# Reshaping a minibinder for a Bacillus DUF7662 protein

Our target is a DUF7662 domain-containing protein from Bacillus.

Target sequence: MNNINTENQYFSLQNFLGNWTEYSILLSFRQIEIIIGEALPEAAYKYQVWWVNSEISGSHASWWLDVGYEVTEVELGEFVNFRKI

Starting binder: SVKKELKEAVENLERAIKDGIVSDEDIIKLAKEIMKKAKKLIKEKAGSPKNKEKVKLLEQAVEYLKDVIEEPGQSPGKILQVAKLVLEVAQKIN

Backbone model:
Amino acid sequence: MNNINTENQYFSLQNFLGNWTEYSILLSFRQIEIIIGEALPEAAYKYQVWWVNSEISGSHASWWLDVGYEVTEVELGEFVNFRKI
Amino acid sequence: SVKKELKEAVENLERAIKDGIVSDEDIIKLAKEIMKKAKKLIKEKAGSPKNKEKVKLLEQAVEYLKDVIEEPGQSPGKILQVAKLVLEVAQKIN
Repeated sequence: MNNINTENQYFSLQNFLGNWTEYSILLSFRQIEIIIGEALPEAAYKYQVWWVNSEISGSHASWWLDVGYEVTEVELGEFVNFRKI
Repeated sequence: SVKKELKEAVENLERAIKDGIVSDEDIIKLAKEIMKKAKKLIKEKAGSPKNKEKVKLLEQAVEYLKDVIEEPGQSPGKILQVAKLVLEVAQKIN
């Protein structure tokens, strides 16, 4: 099995969410950073709008939208709730 | 309408970046016009209970764009990406 899906941090989050079997998952900011292997950008901590389910091409929202999840709740610096669309 | 003006301002920025012949100073000036139009919409909708959450998101998008254009060495592509986010949030306000 190739491990191509471990070469990009956003693919790590996508793979985690894609293998999740429940309707929703609550992840702390620290858990997200552990999953992706690096710190979230400063904007992710500073602006709730960074977490909007944006349809803009190339947006980081593709990290969760591409595997069928949407963000439904954010408490900056604390947690993000992902829910299956 | 302010939304139409905002959309046109974002389109102007996108053309300027793709053209590649405008200065960084001109790119910043165009981004500031986007902020101005978005702030006008915020003011128009400030008293609207049905838009309260969306107006808050637009305020944050404007602040994000401001921080991006103030960052030394910031790429025009990042500026445009955040400008498009401003427009996207604004378009959801009724």

Every structure here is predicted, and every outcome comes from comparing computed interfaces, so nothing is measured.

## 1. Leu85 to Ala

We begin in the binder's fourth helix by changing Leu85 to Ala, and the variant ranks far worse than the start. The leucine rests against the target's Val49, whereas with alanine the binder cannot be placed reliably at all. A lone methyl group is probably too short to preserve that hydrophobic contact. The starting sequence remains our working design.

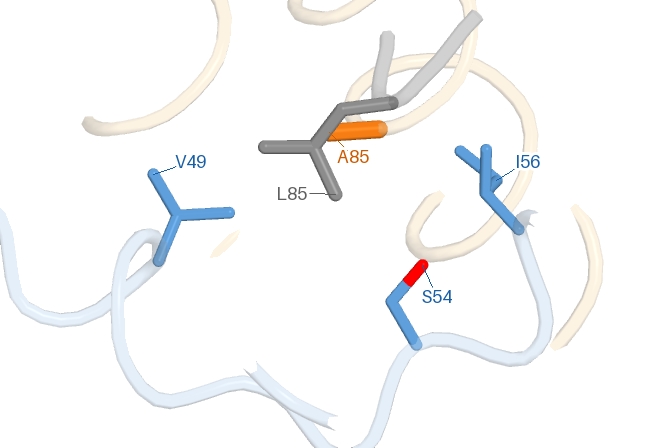
Binder Leu85 to Ala, with the old side chain in gray, the new one in orange, and target Val49, Ser54 and Ile56 in blue. Throughout, dashed lines are the polar contacts of just the one model drawn; a bond that most other predictions lack is treated as absent in the text.

## 2. Leu85 to Phe

Now take the same Leu85 to Phe, which also comes out far behind in the prediction. The ring gives up target Val49 and lies against Ser54, Ile56, Ser59 and His60 instead. Touching more of the target, it seems, is no substitute for fitting beside that valine.

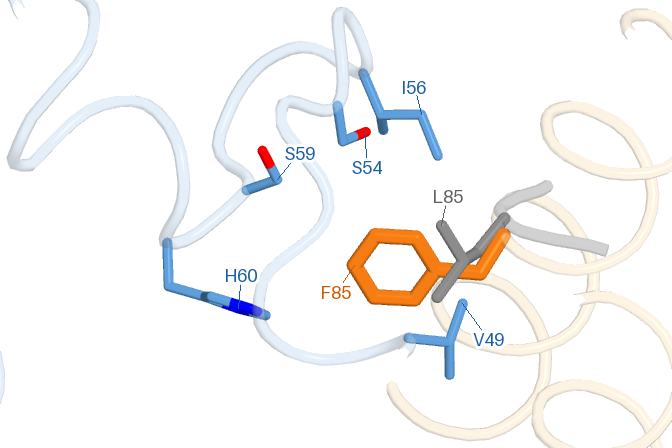
Binder Leu85 to Phe, with target Val49, Ser54, Ile56, Ser59 and His60.

## 3. Glu88 to Leu

One turn along, changing Glu88 to Leu is predicted to weaken binding greatly. The glutamate hydrogen bonds to target Ser54 and the backbone of Glu55, while leaning on Ser54 and Ile56. With leucine, no dependable complex emerges. The change removes a negative charge close to the target's Glu55, but losing the hydrogen bonds presumably outweighs any relief.

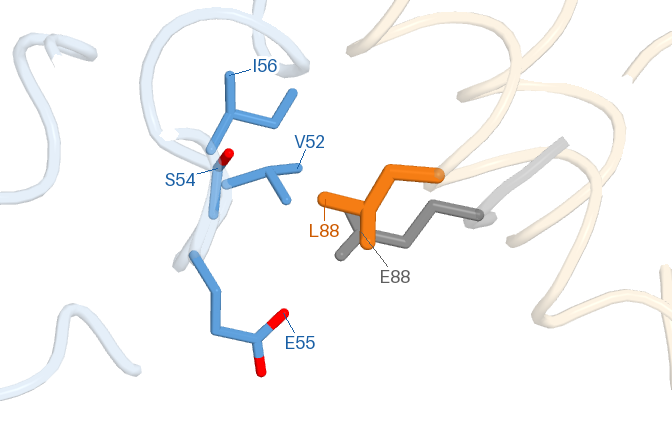
Binder Glu88 to Leu, with target Val52, Ser54, Glu55 and Ile56.

## 4. Lys84 to Phe

Staying on this helix, we change Lys84 to Phe, and the variant ranks worse. Either side chain contacts target Ile56, but the binder's Gln81 loses its hydrogen bond to the backbone of target Gly58. Lysine's flexible carbon chain may already suit the isoleucine, while a rigid ring may disturb its neighbors.

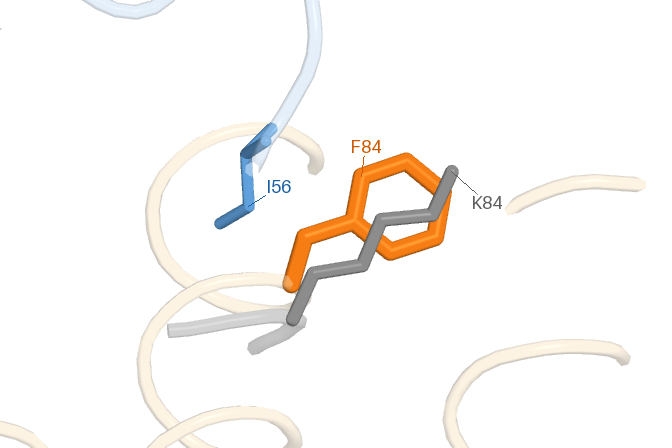
Binder Lys84 to Phe, beside target Ile56.

## 5. Glu88 to Pro

Next comes Glu88 to Pro, which is far inferior by the score. The glutamate's hydrogen bonds to target Ser54 and Glu55 give way to an uncertain placement of the binder. Proline's side chain cannot make those bonds, and because proline lacks a backbone amide hydrogen, it may also disrupt the fourth helix.

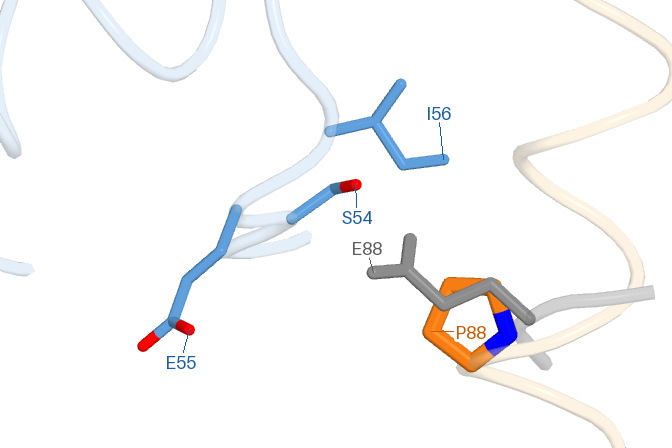
Binder Glu88 to Pro, with target Ser54, Glu55 and Ile56.

## 6. Lys56 to Phe

Moving to the binder's third helix, we change Lys56 to Phe, and the variant ranks better. The lysine has no lasting contact with the target, but the phenylalanine settles against target Gln48. Although glutamine is polar, its methylene groups and flat amide offer a surface for a ring.

That new contact plausibly explains the gain, even though binder Gln60 loses its hydrogen bond to the backbone of target Val49. We carry Phe56 into the working design.

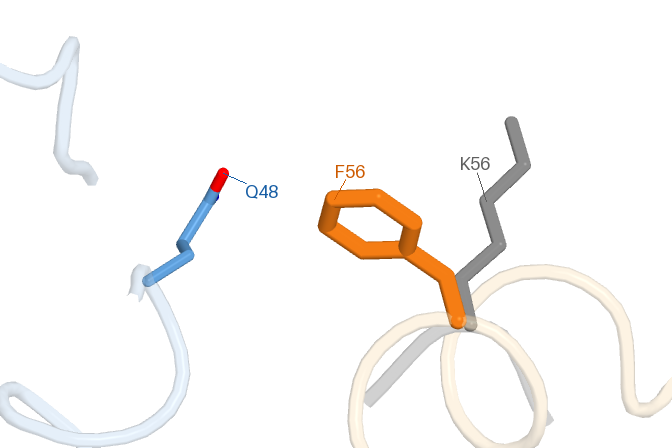
Binder Lys56 to Phe, beside target Gln48.

## 7. Gln81 to Met

Back in the fourth helix, Gln81 to Met comes out about level with the working design. Here the glutamine only grazes target Ile56, Gly58 and Ser59, and methionine makes firmer contact with Ser59. Elsewhere, binder Gln60 meets target Gln48 and recovers its bond to the Val49 backbone, while binder Phe56 leaves Gln48. These shifts may cancel, and we keep Gln81.

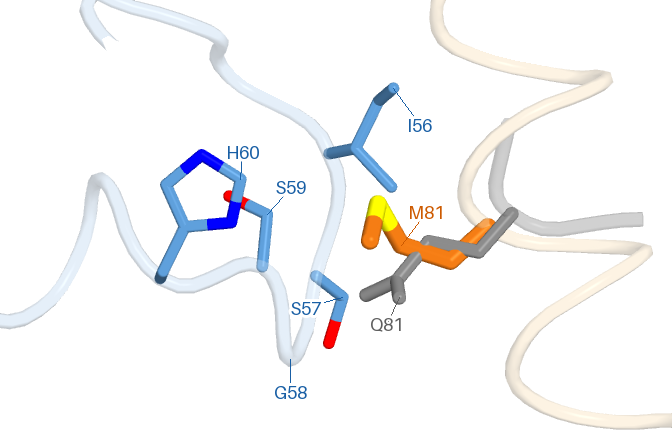
Binder Gln81 to Met, with the target stretch from Ile56 to His60.

## 8. Ala61 to Val

When we change Ala61 to Val in the third helix, the variant ranks far worse. Both residues touch target Val49, so look at the surroundings. Binder Phe56 and Leu57 lose target Gln48, although binder Gln60 regains its bond to the Val49 backbone and binder Leu85 reaches target Ile56. A reasonable reading is that branched valine crowds a tight spot and shifts the helix.

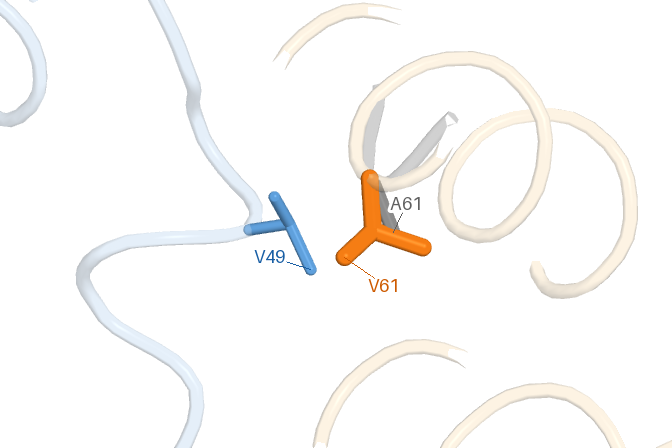
Binder Ala61 to Val, beside target Val49.

## 9. Glu88 to Arg

Reversing a charge, Glu88 to Arg is predicted to weaken binding. You might expect arginine to pair with the target's Glu55, yet it merely brushes Ser54, Glu55 and Ile56, and the glutamate's hydrogen bonds disappear. Binder Phe56 also loses target Gln48, while binder Gln60 and Glu63 gain contacts along target Tyr47 to Val49. This loop appears to want a hydrogen bond acceptor more than an opposite charge.

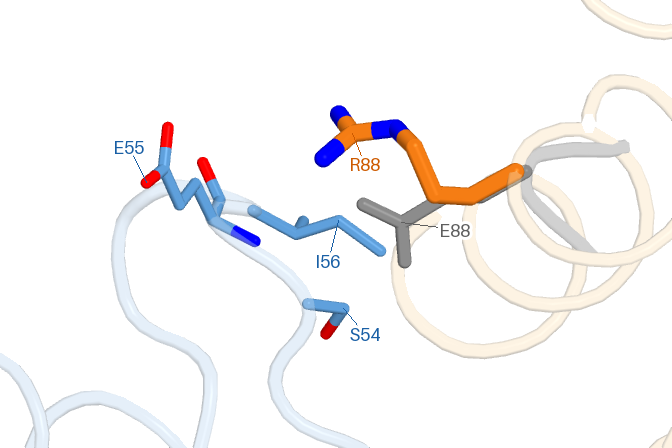
Binder Glu88 to Arg, with target Ser54, Glu55 and Ile56.

## 10. Gln60 to Glu

Adding a charge in the third helix, Gln60 to Glu is predicted to strengthen binding. The glutamine hydrogen bonds to the backbone of target Gln48 and touches Val49. Glutamate bonds to the backbone of both and nestles against Tyr47, Gln48 and Val49. Binder Glu63 also gains a backbone hydrogen bond to target Tyr47.

Why might this help? A carboxylate accepts hydrogen bonds through either oxygen, which suits neighboring backbone amides. Glu60 joins Phe56 in the working design.

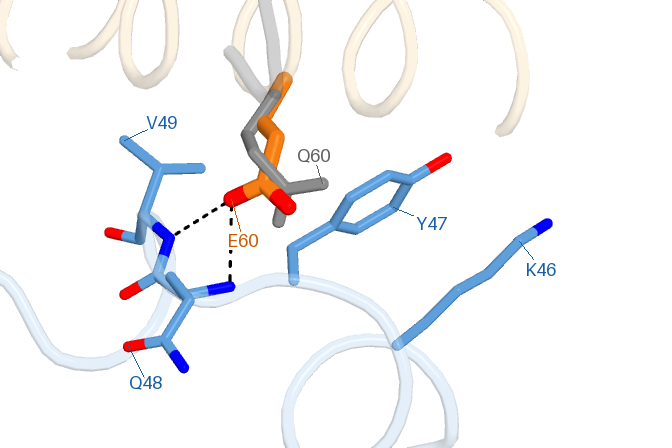
Binder Gln60 to Glu, with target Lys46, Tyr47, Gln48 and Val49.

## 11. Glu71 to Asp

In a binder loop, Glu71 to Asp ranks about the same. Neither residue holds a contact with the target, so shortening the side chain probably goes unnoticed at the interface. We leave Glu71 in place.

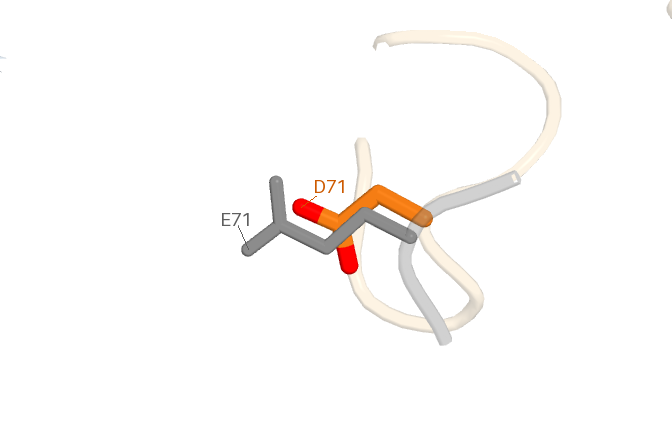
Binder Glu71 to Asp, with no target residue near enough to draw.

## 12. Ile21 to Lys

Changing Ile21 to Lys, in another loop, leaves the prediction essentially unmoved. Trading a hydrophobic group for a charge is chemically substantial, but neither side chain engages the target consistently. The working design keeps its isoleucine.

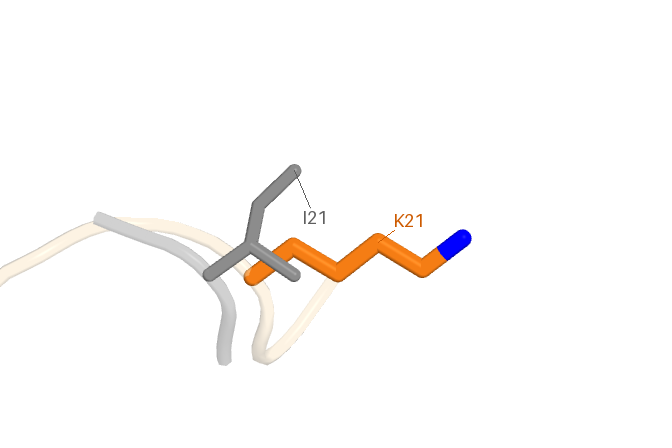
Binder Ile21 to Lys, with the target too distant to appear.

## 13. Ala46 to Glu

In the binder's second helix, Ala46 to Glu is roughly equal by the score. This position makes no stable target contact before or after, so the added charge seems to find no partner there. We do not keep it.

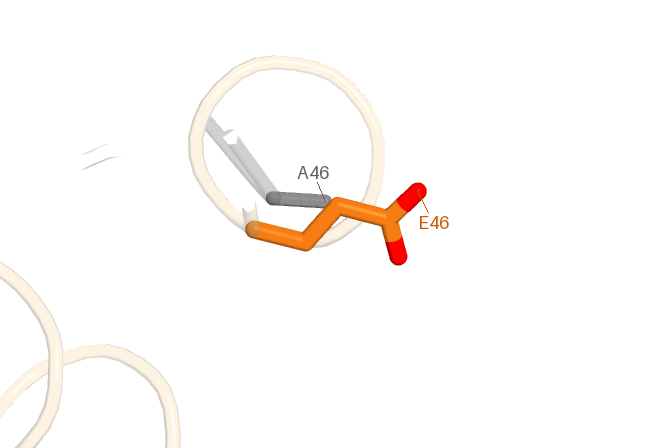
Binder Ala46 to Glu, with no target residue in range.

## 14. Glu63 to Asp

On the third helix, Glu63 to Asp comes out about even. Aspartate, like glutamate, sits against target Tyr47 and makes a backbone hydrogen bond to it. A bond from the main chain need not depend on side chain length, which may explain the tolerance. Glu63 stays.

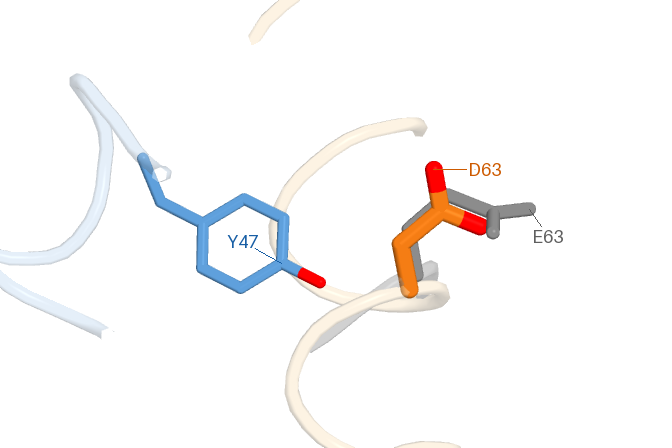
Binder Glu63 to Asp, beside target Tyr47.

## 15. Leu85 to Tyr

We now change Leu85 to Tyr, and the variant falls far behind in the prediction. Tyrosine contacts target Val52, Ser54 and His60, and even hydrogen bonds to that histidine, but it abandons Val49. Binder Phe56 also loses target Gln48, and binder Glu63 loses its backbone bond to target Tyr47. Together with alanine and phenylalanine, this suggests that leucine's size and shape suit the space beside Val49.

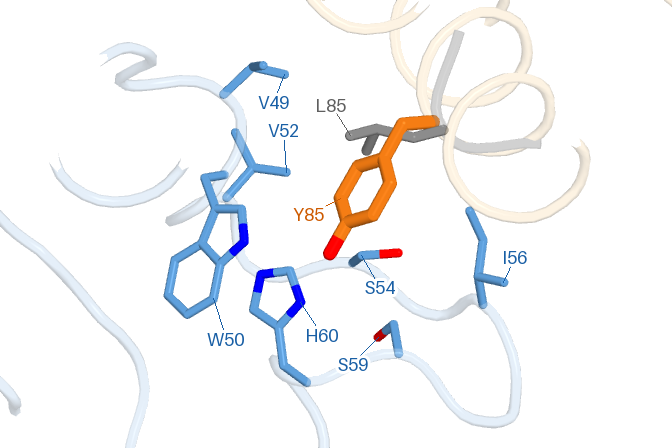
Binder Leu85 to Tyr, with target residues including Val49, Val52, Ser54 and His60.

## 16. Glu88 to Val

With Glu88 to Val, the variant is inferior by the score. Valine still touches target Ile56, which binder Leu85 now reaches too, but the hydrogen bonds to target Ser54 and Glu55 are gone. Leucine, proline, arginine and valine all lack the carboxylate, and that is the likeliest shared reason they trail glutamate.

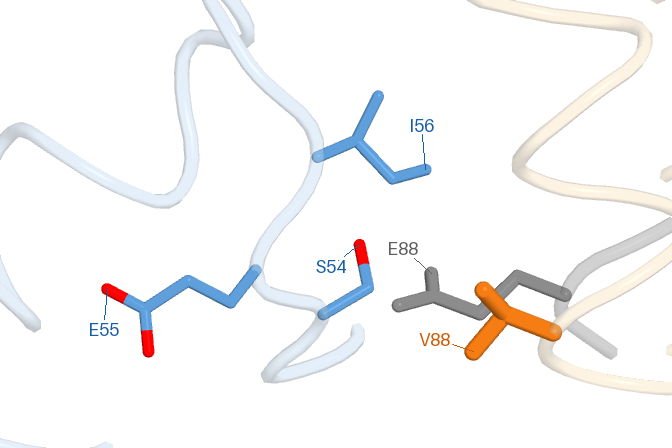
Binder Glu88 to Val, with target Ser54, Glu55 and Ile56.

## 17. Asp67 to Glu

Lengthening Asp67 to Glu in the third helix makes little difference to the ranking. Both acids form a salt bridge with target Lys46 and a hydrogen bond with Tyr47, though binder Glu63 loses its backbone bond to that tyrosine. The flexible lysine can probably accommodate either length. We stay with Asp67.

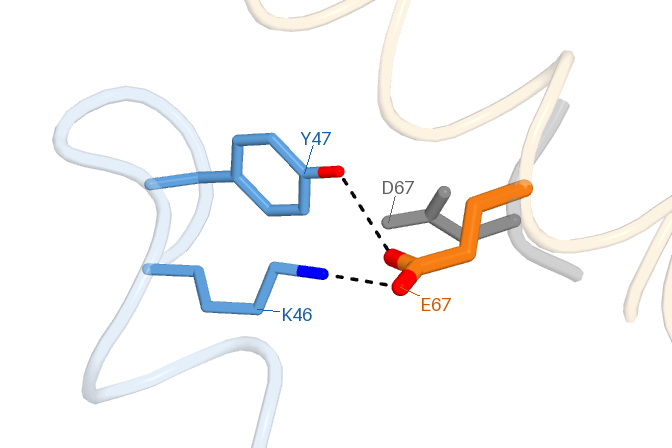
Binder Asp67 to Glu, with target Lys46 and Tyr47.

## 18. Tyr64 to Phe

On the same helix, Tyr64 to Phe removes a hydroxyl group, and the variant ranks far worse. Both rings lie against target Ala43, Tyr47 and Trp50, so the contacts do not explain the drop. The hydroxyl apparently matters to the prediction, and Tyr64 remains.

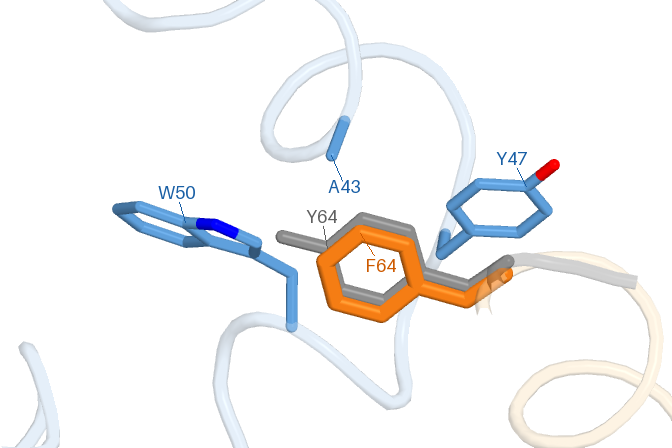
Binder Tyr64 to Phe, with target Ala43, Tyr47 and Trp50.

## 19. Glu60 to Leu

Changing Glu60 to Leu is predicted to weaken binding sharply. Glutamate fits against target Tyr47, Gln48 and Val49 and bonds to the backbone there, while leucine leaves the binder's position in doubt. Since glutamine and glutamate can both hydrogen bond and leucine's side chain cannot, a polar tip is probably what this site needs. We keep Glu60.

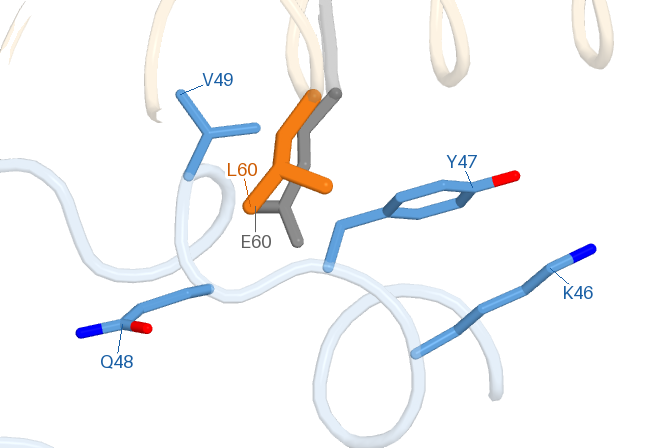
Binder Glu60 to Leu, with target Lys46, Tyr47, Gln48 and Val49.

## What this target wants from a binder

The best design overall carries Lys56 to Phe and Gln60 to Glu. It ranks better than the start, and its interface is predicted with confidence.

Final binder: SVKKELKEAVENLERAIKDGIVSDEDIIKLAKEIMKKAKKLIKEKAGSPKNKEKVFLLEEAVEYLKDVIEEPGQSPGKILQVAKLVLEVAQKIN

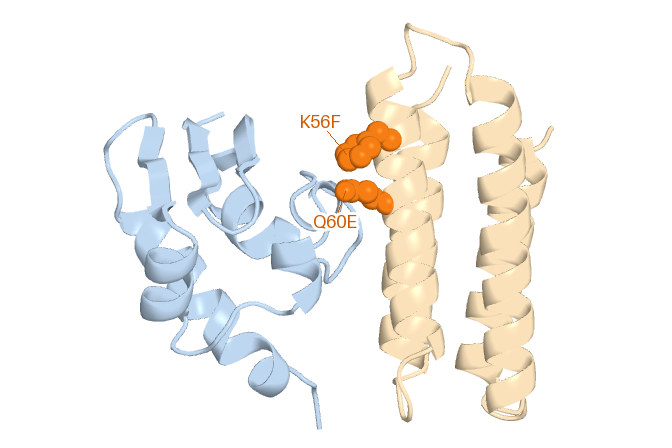
The whole final complex, with the target in pale blue, the binder in pale orange, and the changed side chains, Phe56 and Glu60, as orange spheres.

The binder's third and fourth helices carry the interface. Around target Val49, the predictions favor closely fitted hydrophobic side chains: a small alanine at binder position 61 and a leucine at 85, alongside the untested Leu57. They favor phenylalanine at 56 against target Gln48, and specifically tyrosine at 64 against target Ala43, Tyr47 and Trp50.

For polar contacts, they favor glutamate at binder position 60, facing the backbone of target Gln48 and Val49, and at 88, facing target Ser54 and the Glu55 backbone. Either acid serves at binder positions 63 and 67, near target Tyr47 and Lys46, and position 81 tolerates methionine.

By the same predictions, avoid valine at binder position 61, phenylalanine at 64 or 84, alanine or an aromatic ring at 85, and side chains that cannot accept hydrogen bonds at 60 or 88. Expect little from changes away from the interface, and preserve the close fit around the target's Val49.